Minibinder design against peptidase inhibitor family I36 from Streptomyces alkaliterrae

Target sequence: MRIRKLAAVGAALTATLVFAGPAQAGTATVYGCKSGEVCVYKNGNSGPSFSTYGDWAPTSSSKYVTGNVIFNNGKRYPGFDHIRWEGHMGSDKYKGCLHYEETTTGMTHGSSVYSGSAITFTKMIWGKECGATEYGMQRR

Starting binder: QPKRVEMPILVDGEQVRVIVEDGRVRTSEDDEEMPLDRPTIRTVRGHRFRFHASEDNGDLIVEVTPV

Computed backbone of the complex, before any changes:
């Protein structure tokens, strides 16, 4: 019984994932992509068909997602705010890194890629700054 | 049959749309189209972005990233 009266604090703290910093700083939803997420869109859709806060690396092809646009609406989190993705179109394999930048004045900039044919995405891993040779969509 | 596709970018914490339509690329901020034969730097709301449109196996690829 007493735990329920403390649950306004303790249980909420333990039961509510309120704690993940991604939801707190830079709270804007952009084109249906929540702050702290990377999002995938199909042609003609005004919101994402897939999104993730964390790393996403399914082990079954039945879990892969397809789309024409991938957009990084990440938040400042040094070491973990650029997204490296892998995918394919048929047998052609691709990779990319989507930049995220927050200036010292708190301005934020996110990047995206469009592909005319849908990409089947197989992996999305948060990490550090995109290297100069990792920008954009590349064959792998 | 060309389709209009809008892809978001984040500029100063706000959405700007990049419009891909009929094989042409522009932002929602003006009517200036991007060249498709070379990477181009444009200023969007006072911030510099690299636009790179290219083709791969007949598919248009558009990459937009802050610089």
């Amino acid at each position: 019984m007493r735990i329920r009266k403390l649950a306004a604090v303790g249980a909420a703290l333990t039961a509510t994932l309120v704690f993940a910093g991604p939801a707190q700083a830079g709270t804007a939803t952009v084109y249906g992509c929540k702050s702290g997420e990377v999002c995938v869109y199909k042609n003609g859709n005004s919101g994402p068909s897939f999104s993730t806060y964390g790393d996403w690396a399914p082990t079954s092809s039945s879990k892969y997602v397809t789309g024409n646009v991938i957009f990084n609406n990440g938040k400042r989190y040094p070491g973990f705010d650029h997204i490296r993705w892998e995918g394919h179109m048929g047998s052609d394999k691709y990779k990319g890194c989507l930049h995220y930048e927050e200036t010292t004045t708190g301005m934020t900039h996110g990047s995206s890629v469009y592909s005319g044919s849908a990409i089947t995405f197989t992996k999305m891993i948060w990490g550090k700054e995109c290297g100069a040779t990792e920008y954009g969509m590349q064959r792998r | 049959q060309p389709k209009r596709v809008e892809m978001p970018i984040l500029v100063d914490g706000e959405q700007v749309r990049v419009i891909v339509e009929d094989g042409r690329v522009r932002t929602s901020e003006d009517d200036e189209e991007m060249p498709l034969d070379r990477p181009t730097i444009r200023t969007v709301r006072g911030h510099r972005f690299r636009f790179h449109a290219s083709e791969d196996n007949g598919d248009l690829i558009v990459e937009v990233t802050p610089v």

All structures here are predicted, and each mutation's effect is inferred from a computed interface score rather than measured.

The first candidate is E63->K, in binder strand 6, where the glutamate rests against target V113 and G136. The modelled interface deteriorates. No reliable pose emerges for the lysine variant, so its contacts are unknown, but reversing the charge may remove something this site needs.

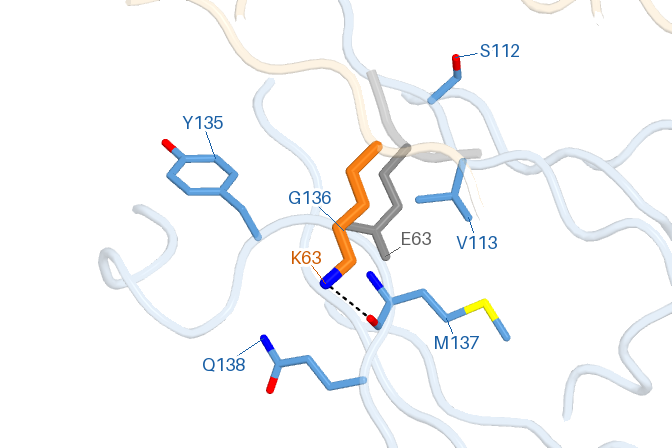
E63->K near target V113, G136 and M137, with the old side chain gray, the new one orange and target residues blue. Dashes in these pictures mark polar contacts in a single prediction; the discussion ignores those that don't recur across predictions.

I9->R/D12->L alters a binder loop. I9 only grazes target F71, G110 and S112, while D12 touches M107 and hydrogen-bonds through its backbone to T108 and H109. This candidate is far inferior by the score and cannot be placed with confidence. Either the added positive charge or the loss of a turn-friendly aspartate could unsettle the loop.

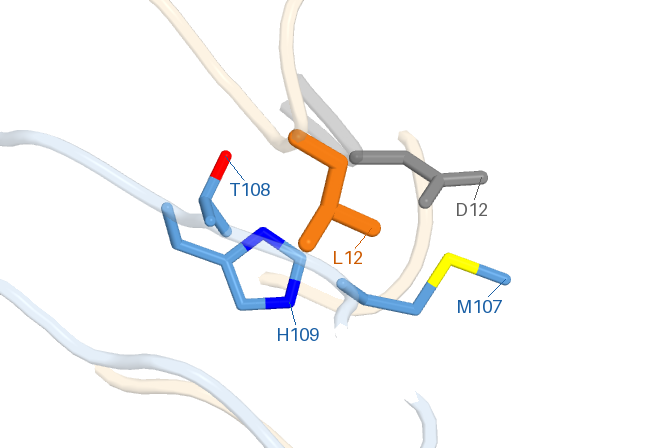
D12->L laid onto the earlier pose, with target M107, T108 and H109.

E63->H puts an imidazole in place of the glutamate beside target V113 and G136. The modelled interface deteriorates, and the binder's position is uncertain. Histidine, like lysine, lacks a carboxylate, which may be the common cause.

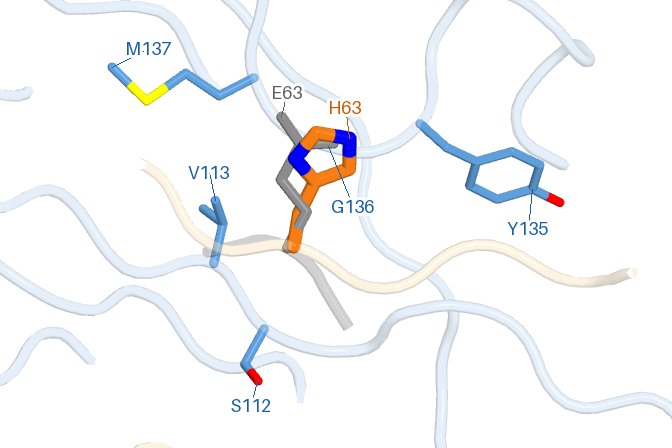
E63->H near target V113, G136 and M137.

In Q15->A/F49->L, the binder's loop glutamine touches target V30 and Y31 and hydrogen-bonds to the Y31 backbone, while F49 in strand 5 leans on H109. The score falls sharply, with no dependable pose. Alanine cannot make that side-chain bond and leucine gives up the aromatic ring, so either could be responsible.

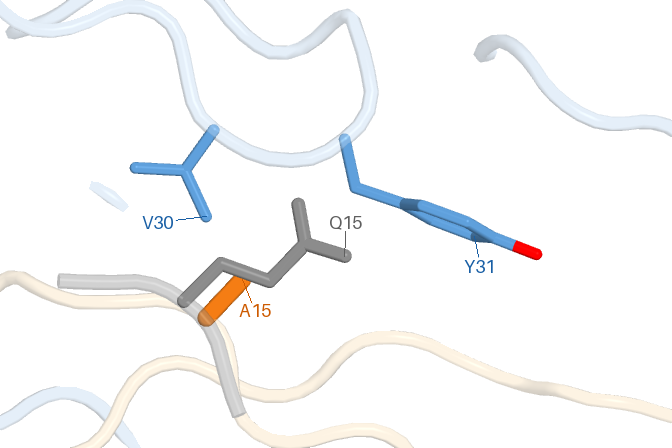
Q15->A laid onto the earlier pose, with target V30 and Y31.

Next comes P8->E/L60->A. P8, in binder strand 1, sits among target Y31, Y41 and F71, with a backbone hydrogen bond to S112. L60, in strand 6, touches Y114 and pairs its backbone with G116. The modelled interface deteriorates badly and the pose is unresolved. A charge among aromatic rings and less cover for Y114 are both plausible costs.

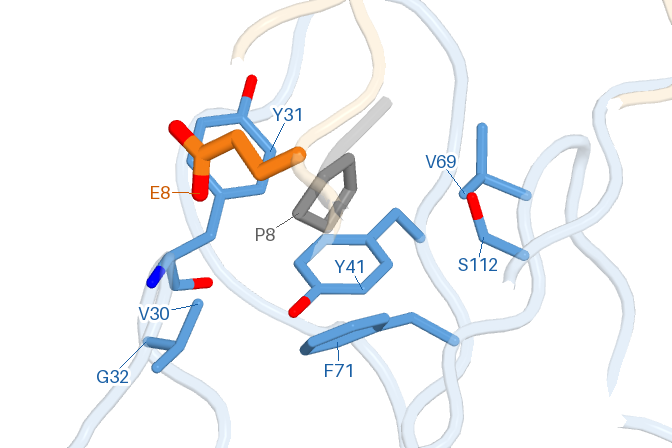
P8->E laid onto the earlier pose, with target Y31, Y41, F71 and S112.

H47->V replaces a histidine in binder strand 5 that lies against target H109. The modelled interface improves, and this becomes the running best. Valine still touches H109, though binder F49 no longer does. A compact, beta-branched side chain suits a strand and may fit H109 more easily than another imidazole.

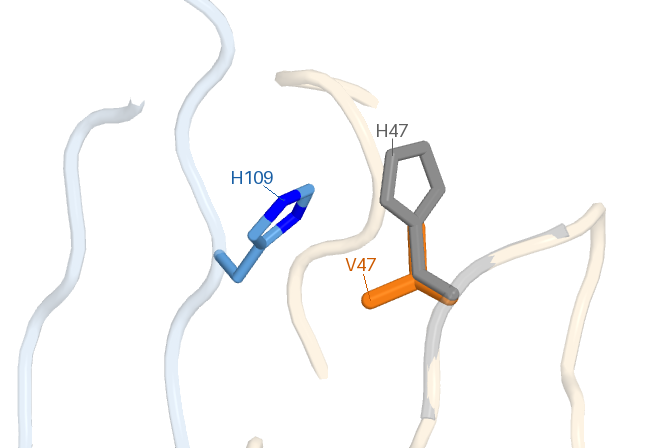
H47->V beside target H109.

E6->I/Q15->I exchanges two polar binder residues: E6 in strand 1 hydrogen-bonds to target Y31, and Q15 touches V30 and Y31 and bonds to the Y31 backbone. The candidate is far inferior to the running best and has no trustworthy pose. Isoleucine can form neither side-chain bond, and which loss matters is unclear.

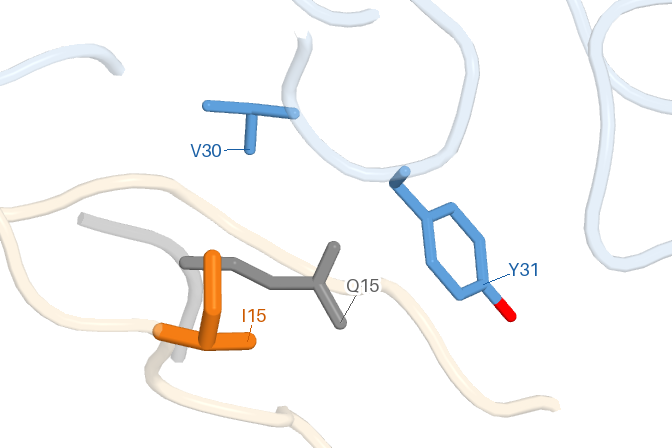
Q15->I laid onto the earlier pose, with target V30 and Y31.

In V11->F/D59->E, the binder's loop valine brushes target T108 and H109, and D59 in strand 6 touches and hydrogen-bonds to S117. The modelled interface deteriorates greatly, leaving the binder's placement in doubt. The ring may crowd the loop, or the longer acid may overreach S117.

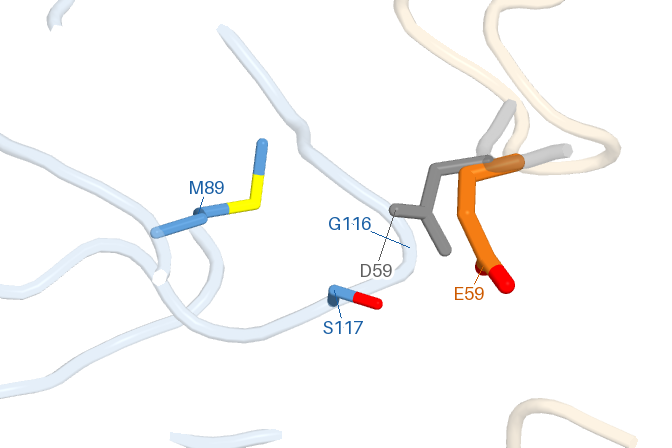
D59->E laid onto the earlier pose, with target M89, G116 and S117.

V62->L enlarges a residue in binder strand 6 that meets target Y114 through both side-chain contact and backbone pairing. By the score it is far inferior. Leucine keeps both interactions, while binder N57 gains a hydrogen bond to target D92 and binder D59 reaches G116. These contacts do not explain the drop, although valine's greater preference for strands might.

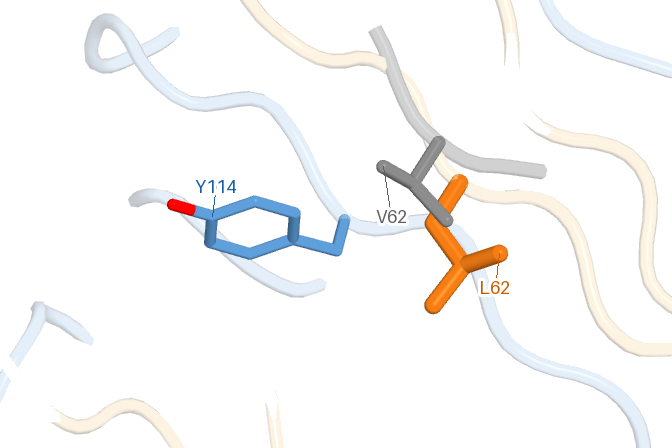
V62->L beside target Y114.

L10->E changes a binder loop residue that touches target F71, T108, H109 and G110 and pairs its backbone with G110. The modelled interface deteriorates severely, and no convincing pose is found. A carboxylate next to F71 would probably lose water without gaining a partner.

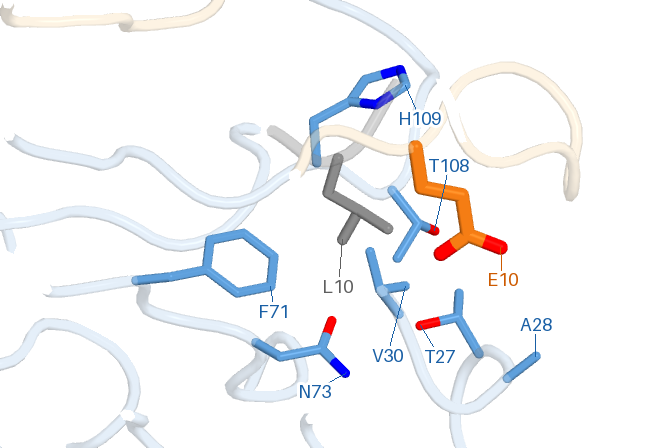
L10->E near target V30, F71, T108 and H109.

E63->V tries a small nonpolar residue where the glutamate meets target V113 and G136. The result is far inferior, with the pose undetermined. Valine suits strands, so its poor showing alongside lysine and histidine suggests that glutamate's charge or hydrogen bonding matters here.

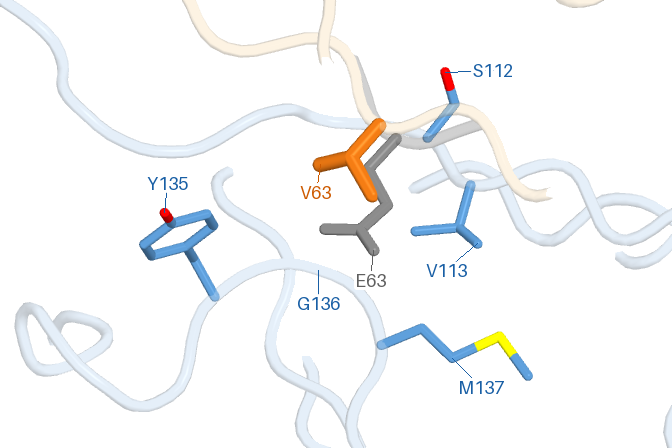
E63->V near target V113, G136 and M137.

E6->I/R17->A changes two binder residues around target Y31: E6 hydrogen-bonds to it, and R17 in strand 2 rests against it. The modelled interface improves, and both mutations join H47->V in the running best. I6 and A17 each touch Y31, and binder D59 gains contact with G116. The ring may prefer nonpolar neighbours, though neither mutation can be credited alone. Since I6 is acceptable here, Q15->I becomes the likelier cause of the earlier pair's decline.

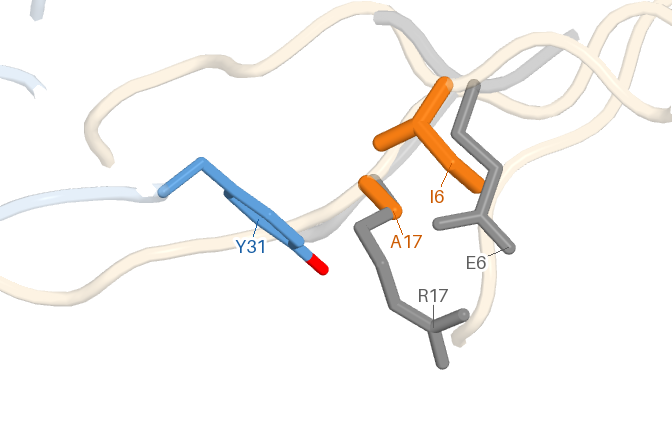
E6->I/R17->A around target Y31.

L10->A shortens the loop leucine that contacts target F71 and T108 through G110. This candidate is superior by the score and is carried forward. Alanine keeps F71, H109, G110 and the backbone pairing. Binder G13 loses its bonds to T108, and binder D12 now bonds to H109 through its side chain instead of its backbone. Farther away, binder R4 pairs with target G44 and binder I6 reaches S46. A small, uncharged residue may let the binder settle better, which also fits the glutamate result.

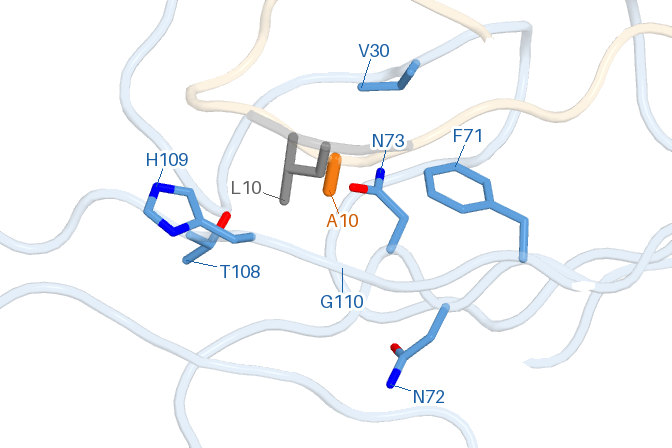
L10->A near target F71, T108, H109 and G110.

V62->L/T65->F alters binder strand 6, where V62 touches and pairs with target Y114 and T65 touches H99. The modelled interface deteriorates. L62 keeps its Y114 contacts, but F65 leaves H99 and only skims S111. Binder D12 and N57 gain hydrogen bonds to T108 and D92 respectively, while binder P66 loses G110. V62->L was harmful alone, so it may account for the decline.

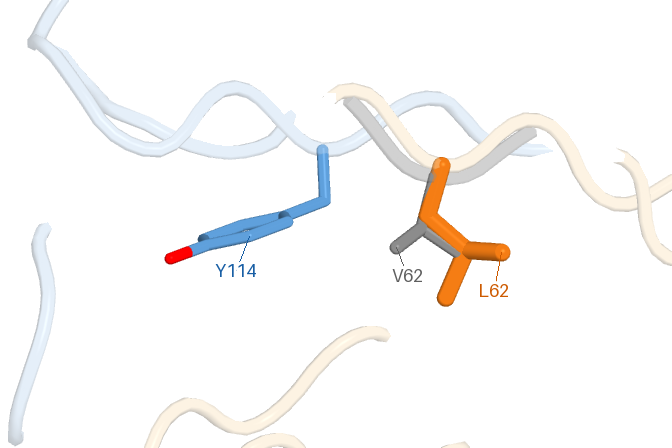
V62->L next to target Y114.

P8->M replaces the proline that sits among target Y31, Y41 and F71 and bonds through its backbone to S112. The score drops steeply and no pose is reliable. Methionine is nonpolar too, so the site probably needs proline's compact ring or constrained backbone, which glutamate also lacks.

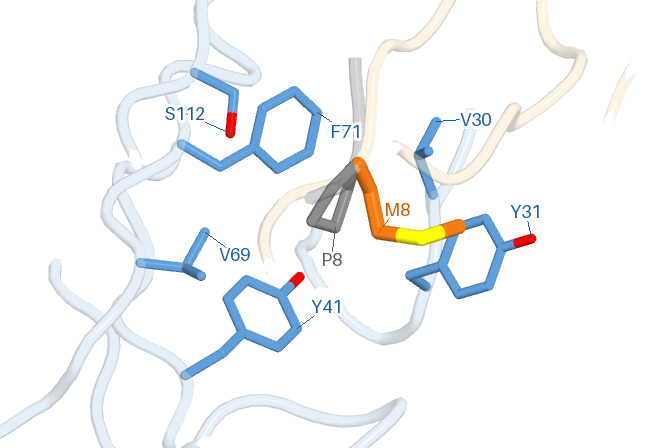
P8->M laid onto the earlier pose, with target Y31, Y41, F71 and S112.

V47->Y puts an aromatic residue where valine touches target H109. It is far inferior to the running best, and its placement is uncertain. With valine ahead of both histidine and tyrosine, there may be little room for a ring here.

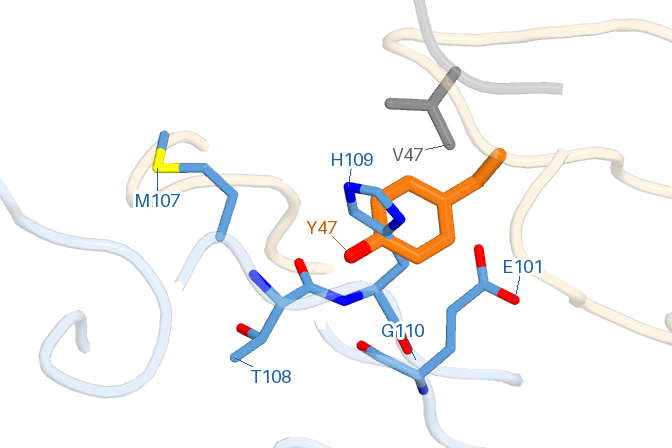
V47->Y laid onto the earlier pose, with target E101 and M107 through G110.

V5->I adds a carbon to a residue in binder strand 1 that contacts target N43 and Y114. The modelled interface is essentially unchanged, and the running best keeps valine. Isoleucine touches the same residues, though the bond from binder R4 to target G44 disappears. The site appears to accept either beta-branched side chain.

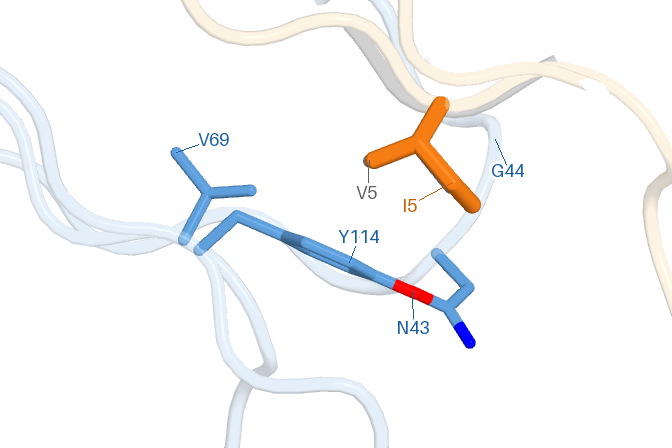
V5->I near target N43, G44, V69 and Y114.

In V62->R/P66->M, both in binder strand 6, the valine touches and pairs with target Y114, and the proline nestles against H99, E101, H109, G110 and S111. The modelled interface deteriorates heavily, without a credible pose. Arginine, like leucine, is larger than valine and lacks its beta branch, but losing the rigid proline could matter as much.

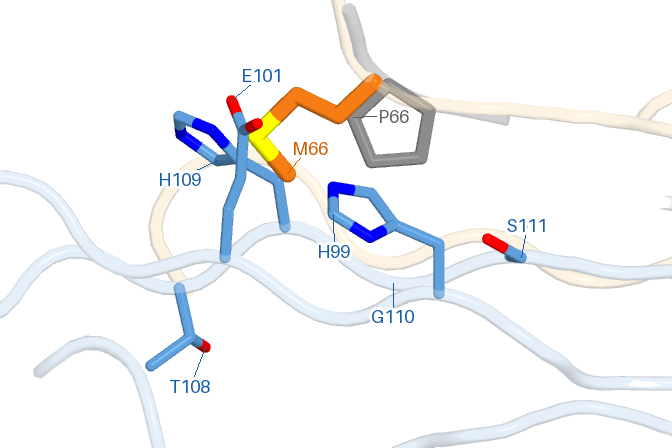
P66->M laid onto the earlier pose, with target H99, E101, H109, G110 and S111.

V67->E changes the binder's C-terminal residue, which makes only faint contact with target E101. The candidate is far inferior by the score. E67 finds no lasting partner and the pose shifts: binder R4, V5 and I6 lose target G44, N43 and S46 respectively, while binder P8, Q15 and D56 gain contact with V69, Y31 and R139. Repulsion from E101 may drive the movement.

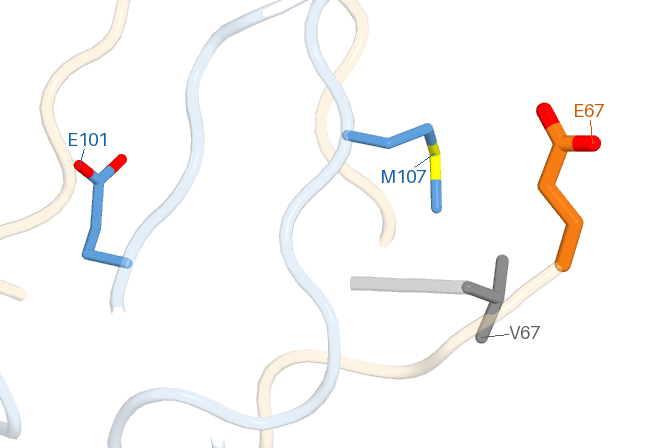
V67->E near target E101 and M107.

The best design overall carries E6->I/L10->A/R17->A/H47->V. It is far superior to the start by the score, and its interface is predicted with confidence.

Final binder: QPKRVIMPIAVDGEQVAVIVEDGRVRTSEDDEEMPLDRPTIRTVRGVRFRFHASEDNGDLIVEVTPV

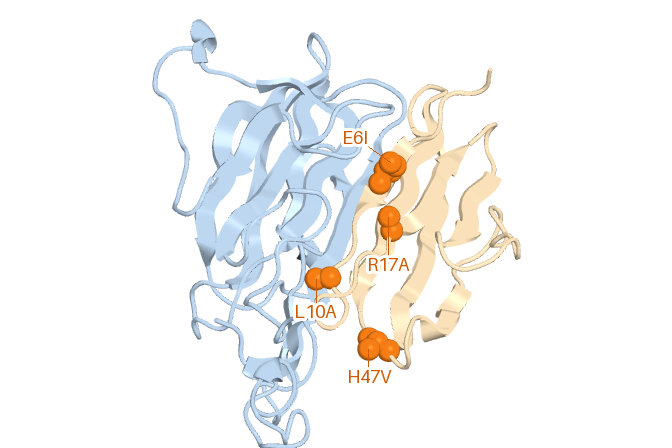
The final complex, with the target pale blue, the binder pale orange and side chains that differ from the start as orange spheres.

The predictions favor a binder that pairs its backbone with the target, using L60, V62 and V64 against target G116, Y114 and S112, and A10 and D12 against G110 and T108. Nonpolar side chains cover the target's rings: proline at 8 among Y31, Y41 and F71, I6 and A17 beside Y31, and V5, M7, V20, L60 and V62 around Y114. Near target H109, small residues do best at binder positions 10 and 47, with P66 close by.

The predictions also favor keeping glutamate at binder position 63, which in the final model hydrogen-bonds to the backbone of target M137. Binder Q15 bonds to the backbone of T29 and Y31, D59 bonds to S117, and D56 bonds to Y94 and forms a salt bridge with R139. Q15 and D59 were changed only alongside other residues and D56 never was, so their importance is less certain. The changes to avoid, by these predictions, are replacing P8 or E63, enlarging V62, putting a ring at 47, and placing an acid at 10 or 67.